Antibody Fv variants against an AsnC/Lrp ligand binding domain protein

The target is Transcription regulator AsnC/Lrp ligand binding domain-containing protein.

Target sequence, possibly a single domain of the protein: MPVLAFIFIECTVGKAKDVAKKIAKISGVRISHAVTGAYDTIALIEAPDVNALGTTVVSKIQAVPGVLRTSTNVVVE

Starting Fv, numbered sequentially along the heavy (H:) and light (L:) chains: VH: QVQLQESGPGLVKPSQTLSLTCSFSGFSLSTYDMDVGWIRQPSGKGLEWLAHIDQLDDKYYNPSLKSRLTISKDTSKNQVSLKITSVTAADTAVYFCAHLKSLYFKFDYWGQGTLVTVSS VL: DIQMTQSTSSLSASVGDRVTITCRASQSISNDLNWYQQKPGKAVKLLIYYAKKLQSGVPSRFSGSGSGTDYTLTISSLQQEDFATYFCQQSTIIPLTFGQGTKLEIK

In silico complex, binder last:
């Protein structure tokens, strides 16, 4: 069963919009937006399972220039 | 069930604008992860992704043609349109629309294709 | 951009043969690869996604294998309806790119 997660992302100052656009080009990313508040970018991602979530989609997000930290929030509903 | 059908002009003269329409059923453009894309195939050649559009009206274009492409949607009519400006003989191809899933970027349902010939 | 190469443009085979079609990516794509079948006058059909996963409704004689840059579509026992052109497509990043196609013909 596919797994959904919200990824909360801290970005280098001034990079939130660029990061959101680059993340949107990654397979498995459904939504990616620069936001206000405690984090700079939020993405909704889908992966085939929890292992693929971390090893494929989250790792690709973390490799985007301007990403400082990510917080993975798996949807439990 | 998901179905897509392309509609196009058949014949277009060089330098004119090519307009294509994709009509579909069995999904809504307002549902995230229900994107529609355009792919073309020149005679005897491979497939080339052109563009796709998502439920947030975000548009993605092949950089090799970006300045000539415009994709748009009409959610109420379940239609997606593609325009290609300043066409040449190189734009002669079969044009497909297809449903695109963001997970795996797979084109899981395709239309039958419509031939567009660019000729004087 | 990631370029996809199918080095063989055509293959000849007989019904019952085991057939392999290869695809190479210009950089590692971590199994982000899909296979499609195209027959004249018909809609293109997705066969395999994520290198090895069989799309619903696709016969089990179709399988995918490979990793990194090198991927293979296998048809274990060729049927008459399998004569078609086969394309690979990388699904790692936009712009989405396809191989040039491999045409499978009747011997």
């Amino acid at each position: 069963m596919p797994v959904l997660a919200f990824i909360f992302i801290e970005c280098t100052v001034g990079k939130a919009k660029d990061v959101a656009k680059k993340i949107a080009k990654i397979s498995g990313v459904r939504i990616s937006h620069a936001v206000t508040g405690a984090y700079d970018t939020i993405a909704l991602i889908e992966a085939p399972d929890v292992n693929a979530l971390g090893t494929t989609v989250v790792s690709k997000i973390q490799a985007v220039p301007g990403v400082l930290r990510t917080s993975t929030n798996v949807v439990v509903e | 069930q998901v179905q897509l059908q392309e509609s196009g002009p058949g014949l277009v003269k060089p330098s004119q604008t090519l307009s294509l329409t994709c009509s579909f059923s069995g999904f809504s453009l307002s549902t995230y992860d229900m994107d529609v894309g355009w792919i073309r195939q020149p005679s005897g050649k491979g497939l080339e992704w052109l563009a796709h559009i998502d439920q947030l009206d975000d548009k993605y274009y092949n950089p090799s043609l970006k300045s000539r492409l415009t994709i748009s949607k009409d959610t109420s009519k379940n239609q997606v349109s593609l325009k290609i400006t300043s066409v040449t003989a190189a734009d002669t191809a079969v044009y497909f629309c297809a449903h695109l899933k963001s997970l795996y970027f797979k084109f899981d349902y395709w239309g039958q294709g419509t031939l567009v010939t660019v000729s004087s | 951009d990631i370029q996809m190469t199918q080095s063989t443009s055509s293959l000849s085979a007989s019904v019952g043969d085991r057939v392999t079609i290869t695809c190479r990516a210009s950089q590692s794509i971590s199994n982000d690869l899909n296979w499609y079948q195209q027959k004249p006058g018909k809609a293109v059909k997705l066969l395999i996604y994520y290198a090895k996963k069989l799309q619903s409704g696709v016969p089990s004689r179709f399988s995918g294998s490979g990793s990194g840059t090198d991927y293979t579509l296998t048809i274990s026992s060729l049927q008459q309806e399998d004569f078609a052109t086969y394309f690979c497509q990388q699904s790692t990043i936009i712009p989405l790119t396809f191989g040039q196609g491999t045409k499978l013909e009747i011997k």

All structures and binding effects here are inferred by computation, and none is measured.

The first mutant changes L:Ile93 to Gly in CDR-L3, where the isoleucine only grazes target Lys25. The sequence containing this swap is predicted to bind more loosely than the starting design, which serves as the reference. No reliable bound arrangement emerges. So faint a contact hardly explains the loss, though glycine may make the loop too flexible.

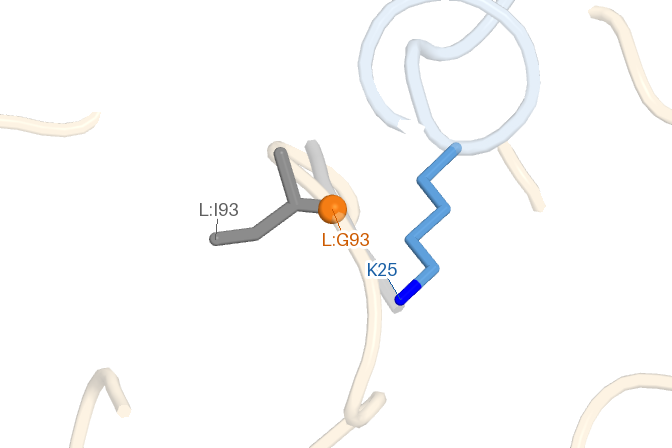
L:Ile93 to Gly beside target Lys25, with the old side chain in gray, the new one in orange and target residues in blue. Only one of the repeated predictions is pictured each time, with dashes for its possible hydrogen bonds; the text counts only contacts that most of the models share.

Next comes H:Asp33 to Trp in CDR-H1. The aspartate rests against target Arg30 and forms a salt bridge with it, but also lies near the negative charge of target Glu46. The computed result is a regression from the reference. The complex cannot be placed with confidence, so the cause is uncertain. Losing the charge pair or fitting in an indole may cost more than relieving the repulsion saves.

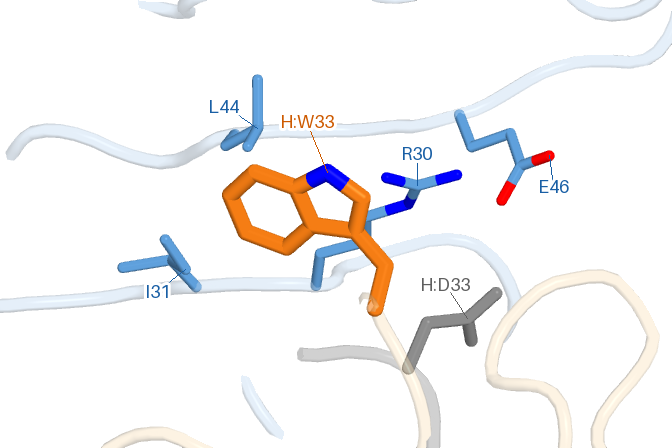
H:Asp33 to Trp, with target Arg30, Ile31, Leu44 and Glu46.

The same aspartate, still paired with target Arg30, is swapped again. What is modeled in this case is H:Asp33 to Tyr, and it appears to impair binding. Again there is no trustworthy bound structure. Together, the two mutants suggest that a large, uncharged aromatic ring suits this charged spot poorly.

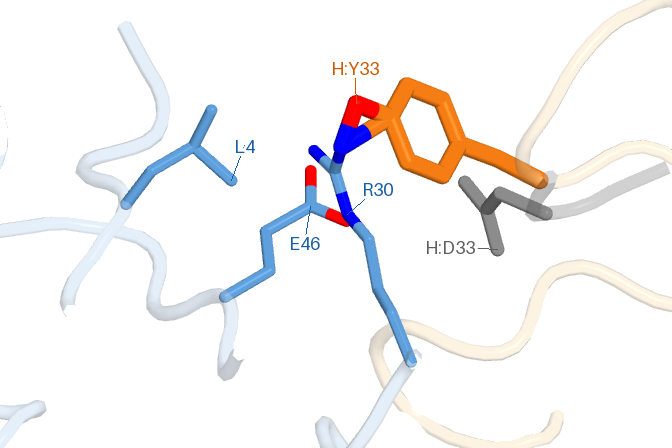
H:Asp33 to Tyr, with target Leu4, Arg30 and Glu46.

In CDR-L3, L:Ser91 to Gly removes a side chain that just brushes target Ser27. The predicted verdict is a gain, and this mutant becomes the reference. The glycine backbone hydrogen-bonds to target Ser27, perhaps because the loop can now settle differently. Elsewhere, H:Asp58 gains a hydrogen bond to target His33 and H:Tyr60 meets target Ala24. H:Asp33 loses its salt bridge to target Arg30, which hints that bulk was the greater problem for the aromatic swaps there.

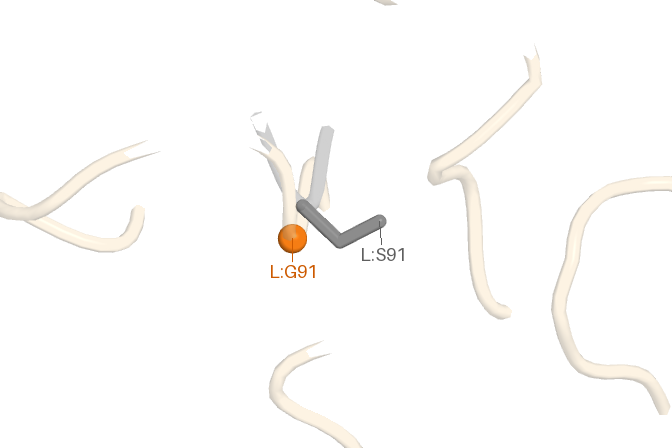
L:Ser91 to Gly, with no target residue near enough to be drawn.

H:Tyr104 to His alters a CDR-H3 residue whose backbone hydrogen-bonds to target Ser27. The binder bearing it is predicted to stick far better than the reference, and the swap is carried forward. Histidine keeps the backbone bond and lies against target Pro48. L:Tyr50 also reaches that proline, H:Leu103 meets target Gly28, and L:Asp32 trades its salt bridge with target Lys60 for a hydrogen bond to target Ser27. The bond from H:Asp58 to target His33 disappears. The smaller ring may let both chains seat more closely.

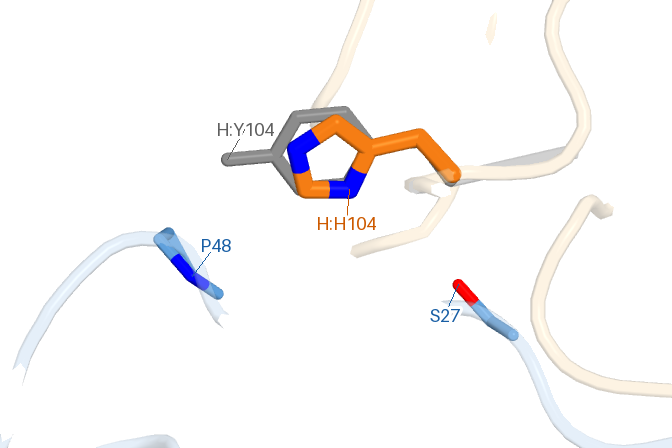
H:Tyr104 to His, with target Ser27 and Pro48.

L:Ile94 to Pro replaces a CDR-L3 residue that leans on target Lys25 and shares a backbone-to-backbone hydrogen bond with it. The predicted effect on binding is strongly negative, and the isoleucine stays. The model finds no dependable way to dock this mutant. Proline lacks an amide hydrogen and restricts the backbone, so it plausibly breaks the main-chain pairing.

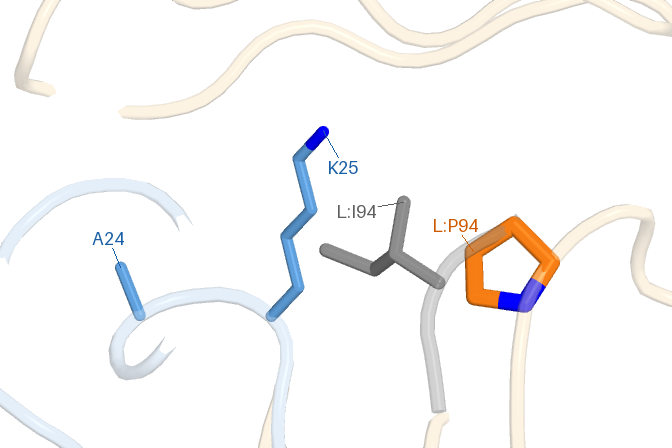
L:Ile94 to Pro, with target Ala24 and Lys25.

Back in CDR-H3, H:Ser102 to Lys changes a residue whose main chain hydrogen-bonds to that of target Gly28. The sequence containing the lysine is expected to bind more tightly and becomes the reference. The backbone bond survives, and the longer side chain lies along target Arg30. H:Tyr32 also gains packing on that arginine, and L:Ile93 on target Ile26, while H:Leu56 leaves target His33 and L:Gly91 loses its bond to target Ser27. The added packing seems to outweigh bringing two positive residues together.

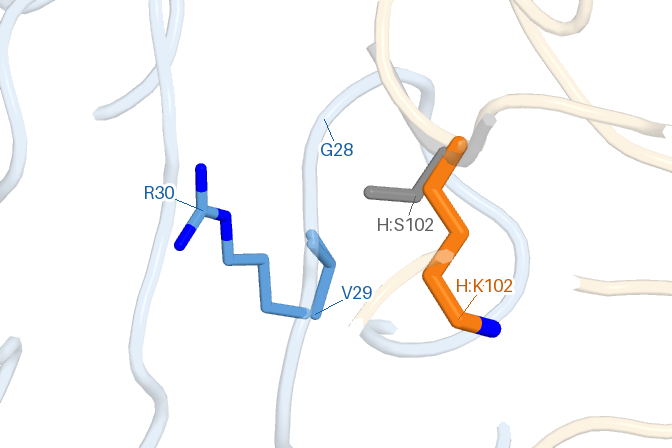
H:Ser102 to Lys, with target Gly28, Val29 and Arg30.

L:Asp32 to Ser shortens a CDR-L1 side chain that hydrogen-bonds to target Ser27. This is computed as a large regression from the reference. The serine makes only glancing contact with target Ser27. H:Leu103 loses target Gly28 and picks up target Pro2, and L:Gly91 recovers its bond to target Ser27. Serine probably lacks the reach to replace the carboxylate, and the missing charge near target Lys60 may also matter.

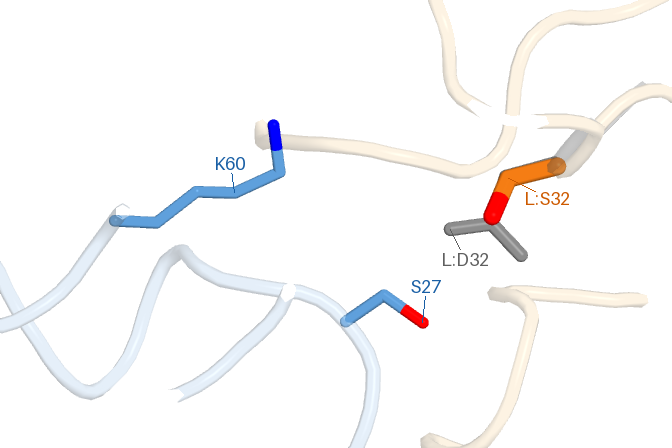
L:Asp32 to Ser, with target Ser27 and Lys60.

In CDR-H3, H:Leu103 sits against target Gly28, Glu46 and Ala47. The swap modeled here is H:Leu103 to Gln, and it appears to impair binding severely. Of those partners, glutamine retains only Glu46, and the return of the bond from L:Gly91 to target Ser27 does not compensate. A polar amide is likely a poor substitute for a branched hydrocarbon on this patch.

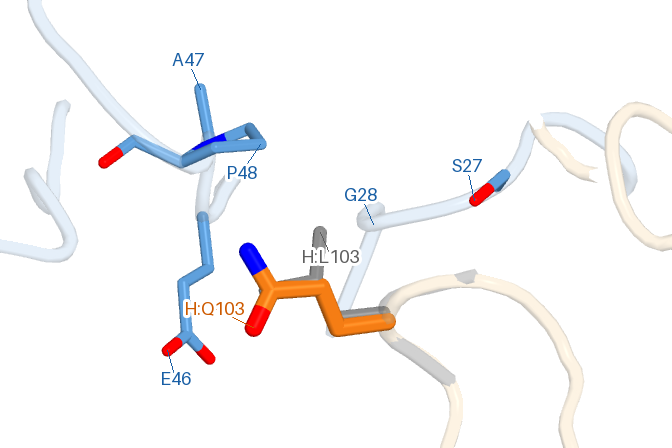
H:Leu103 to Gln, with target Ser27, Gly28, Glu46, Ala47 and Pro48.

H:Tyr60 to Ile, in CDR-H2, replaces a ring that rests on target Ala24. The computed verdict is a loss. Isoleucine scarcely reaches the alanine, and L:Ile93 comes away from target Ile26. H:Asp33 regains its salt bridge with target Arg30, and H:Lys102 hydrogen-bonds to that arginine's backbone, but these polar gains apparently fail to cover the lost packing.

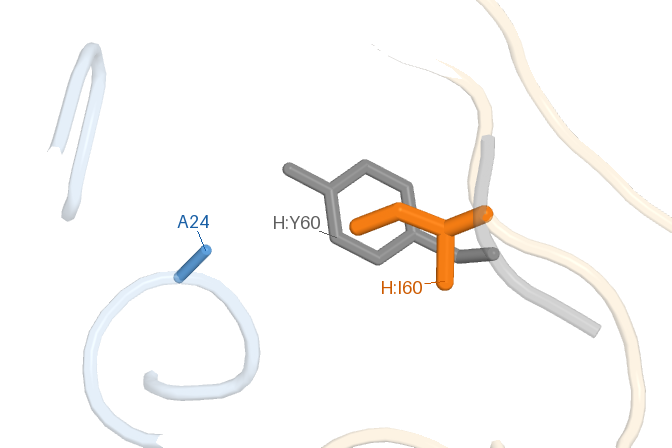
H:Tyr60 to Ile, with target Ala24.

H:Leu103 to Ile moves the branch point of the side chain that covers target Gly28, Glu46 and Ala47. The binder bearing it is predicted to stick worse than the reference. Isoleucine holds the latter two residues but loses the glycine, while L:Gly91 again bonds to target Ser27. The penalty is smaller than with glutamine, suggesting that both hydrophobicity and shape count here.

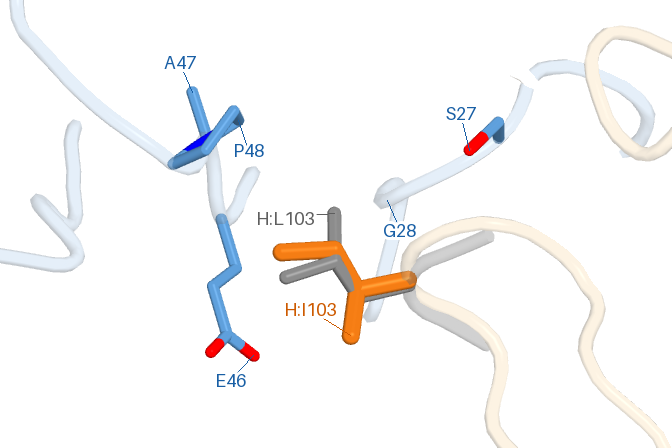
H:Leu103 to Ile, with target Ser27, Gly28, Glu46, Ala47 and Pro48.

H:Lys102 to Val replaces the residue that lies along target Arg30 and pairs with the backbone of target Gly28. The modeled effect on binding is negative, so lysine remains. Valine preserves the backbone bond but contacts target Gly28 and Val29 instead of Arg30. H:Leu103 loses target Gly28, and L:Gly91 regains its bond to target Ser27. A short, branched side chain may fall short of the arginine while crowding the neighboring leucine.

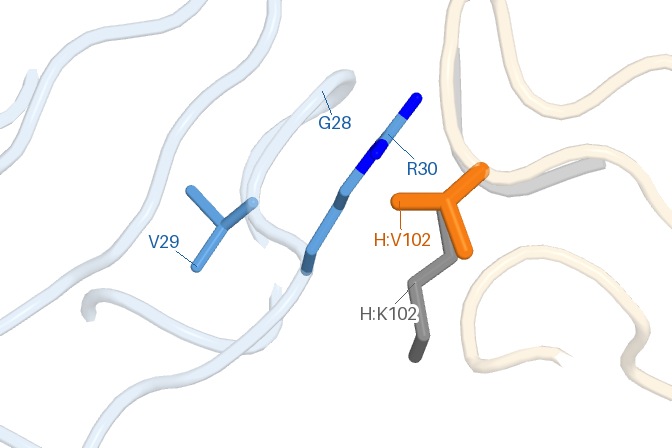
H:Lys102 to Val, with target Gly28, Val29 and Arg30.

In CDR-L1, L:Ser30 to Tyr changes a residue in marginal contact with target Lys60. The sequence containing this swap is predicted to bind more tightly and takes over as the reference. The tyrosine spreads across the target's helical residues Thr55, Ser59 and Lys60, and L:Asp32 recovers its salt bridge with that lysine. The ring probably helps by covering surface beyond serine's reach.

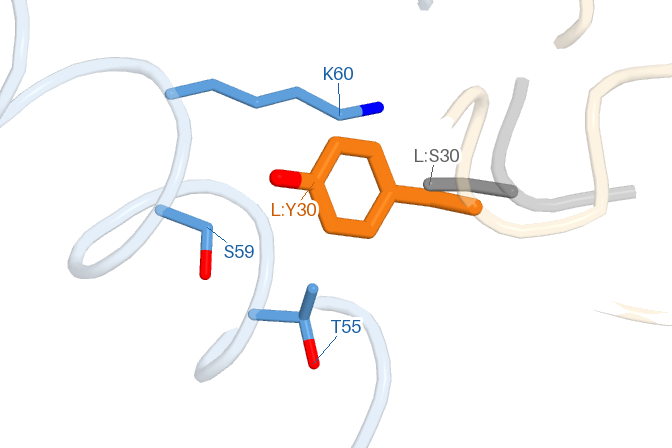
L:Ser30 to Tyr, with target Thr55, Ser59 and Lys60.

H:Tyr32 to Lys changes a CDR-H1 residue that both hydrogen-bonds to target Arg30 and lies against it. The prediction is essentially no change from the reference, and the swap is not kept. Lysine makes no lasting contact with the target, while H:Leu103 gains contact with target Ala47. Either the tyrosine contributes little or the added packing offsets its removal.

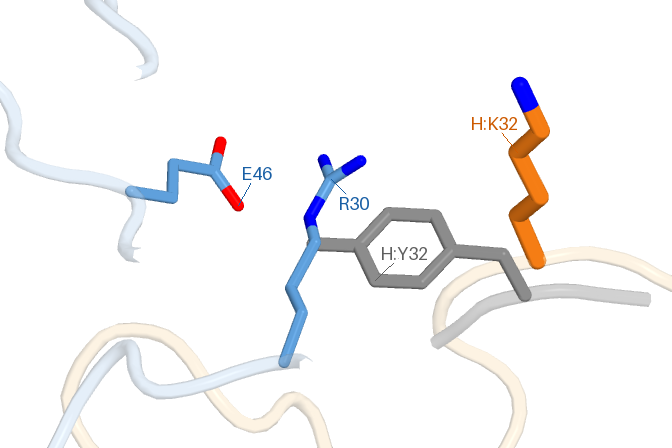
H:Tyr32 to Lys, with target Arg30 and Glu46.

H:Tyr32 to Asp puts the opposite charge in place of the same ring on target Arg30. As modeled, it appears to leave binding about the same, and the reference keeps its tyrosine. The new aspartate forms a salt bridge with the arginine, and H:Asp33 gains both packing and a salt bridge there. These charge pairs may only repay the cost of shedding water and losing the ring. Similar results for tyrosine, lysine and aspartate point to a tolerant position.

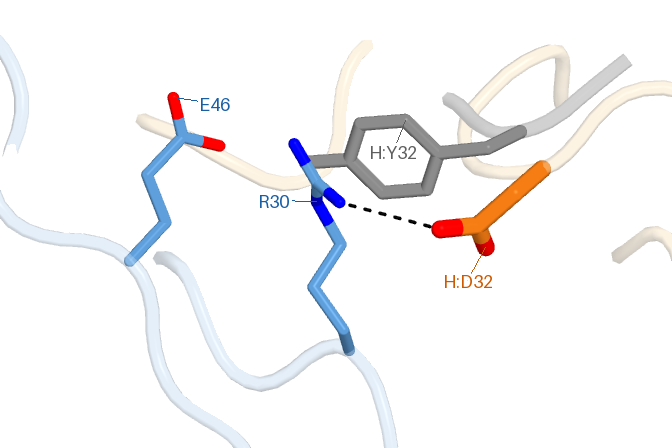
H:Tyr32 to Asp, with target Arg30 and Glu46.

H:Leu103 to Glu replaces a side chain that, in the current reference, rests on target Glu46. The predicted verdict is a heavy loss. The new carboxylate sits close to that of the target glutamate, and H:His104 loses its backbone bond to target Ser27, although L:Asp32 and the backbone of L:Thr92 gain bonds to that serine. Charge repulsion probably compounds the loss of hydrophobic packing suggested by the glutamine mutant.

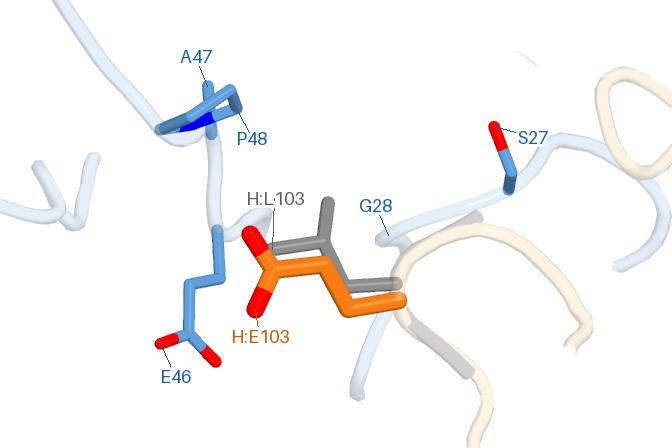
H:Leu103 to Glu, with target Ser27, Gly28, Glu46, Ala47 and Pro48.

The best design of the series combines L:Ser91 to Gly, H:Tyr104 to His, H:Ser102 to Lys and L:Ser30 to Tyr. It is predicted to bind far better than the start, and its interface is modeled with confidence.

Final sequence: VH: QVQLQESGPGLVKPSQTLSLTCSFSGFSLSTYDMDVGWIRQPSGKGLEWLAHIDQLDDKYYNPSLKSRLTISKDTSKNQVSLKITSVTAADTAVYFCAHLKKLHFKFDYWGQGTLVTVSS VL: DIQMTQSTSSLSASVGDRVTITCRASQSIYNDLNWYQQKPGKAVKLLIYYAKKLQSGVPSRFSGSGSGTDYTLTISSLQQEDFATYFCQQGTIIPLTFGQGTKLEIK

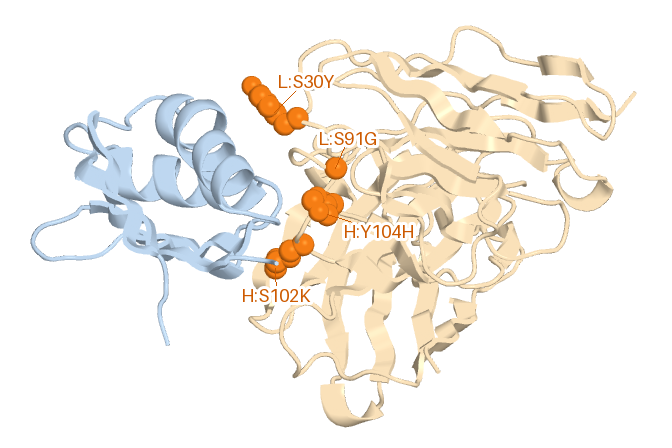
The whole final complex, with the target in pale blue, the binder in pale orange and the side chains that differ from the start as orange spheres.

The predictions favor a binder that grips the target from Lys25 to Gly28 through its main chain. In the final model, L:Ile94 bonds to target Lys25, L:Thr92 and H:His104 to target Ser27, and H:Lys102 to target Gly28. The hydrophobic side chains of L:Ile93, L:Ile94 and the untested H:Phe105 cover the same stretch, and glycine is preferred to serine at L:91.

Around this core, the predictions favor leucine at H:103 against target Glu46, and histidine over tyrosine at H:104 beside target Pro48. At H:102, the long lysine does better than serine or valine, although its packing on target Arg30 does not persist in the final model. Aspartate is strongly preferred to serine at L:32, within reach of target Ser27 and Lys60. Tyrosines suit L:30, on the target helix from Thr55 to Lys60, and H:60, on target Ala24. H:32 accepts a ring or either charge, and extra salt bridges to target Arg30 bring no evident benefit.

The predictions weigh most heavily against a polar or acidic residue at H:103, proline at L:94 and serine at L:32. They also disfavor large aromatics at H:33, glycine at L:93, and the beta-branched replacements tried at H:60, H:102 and H:103.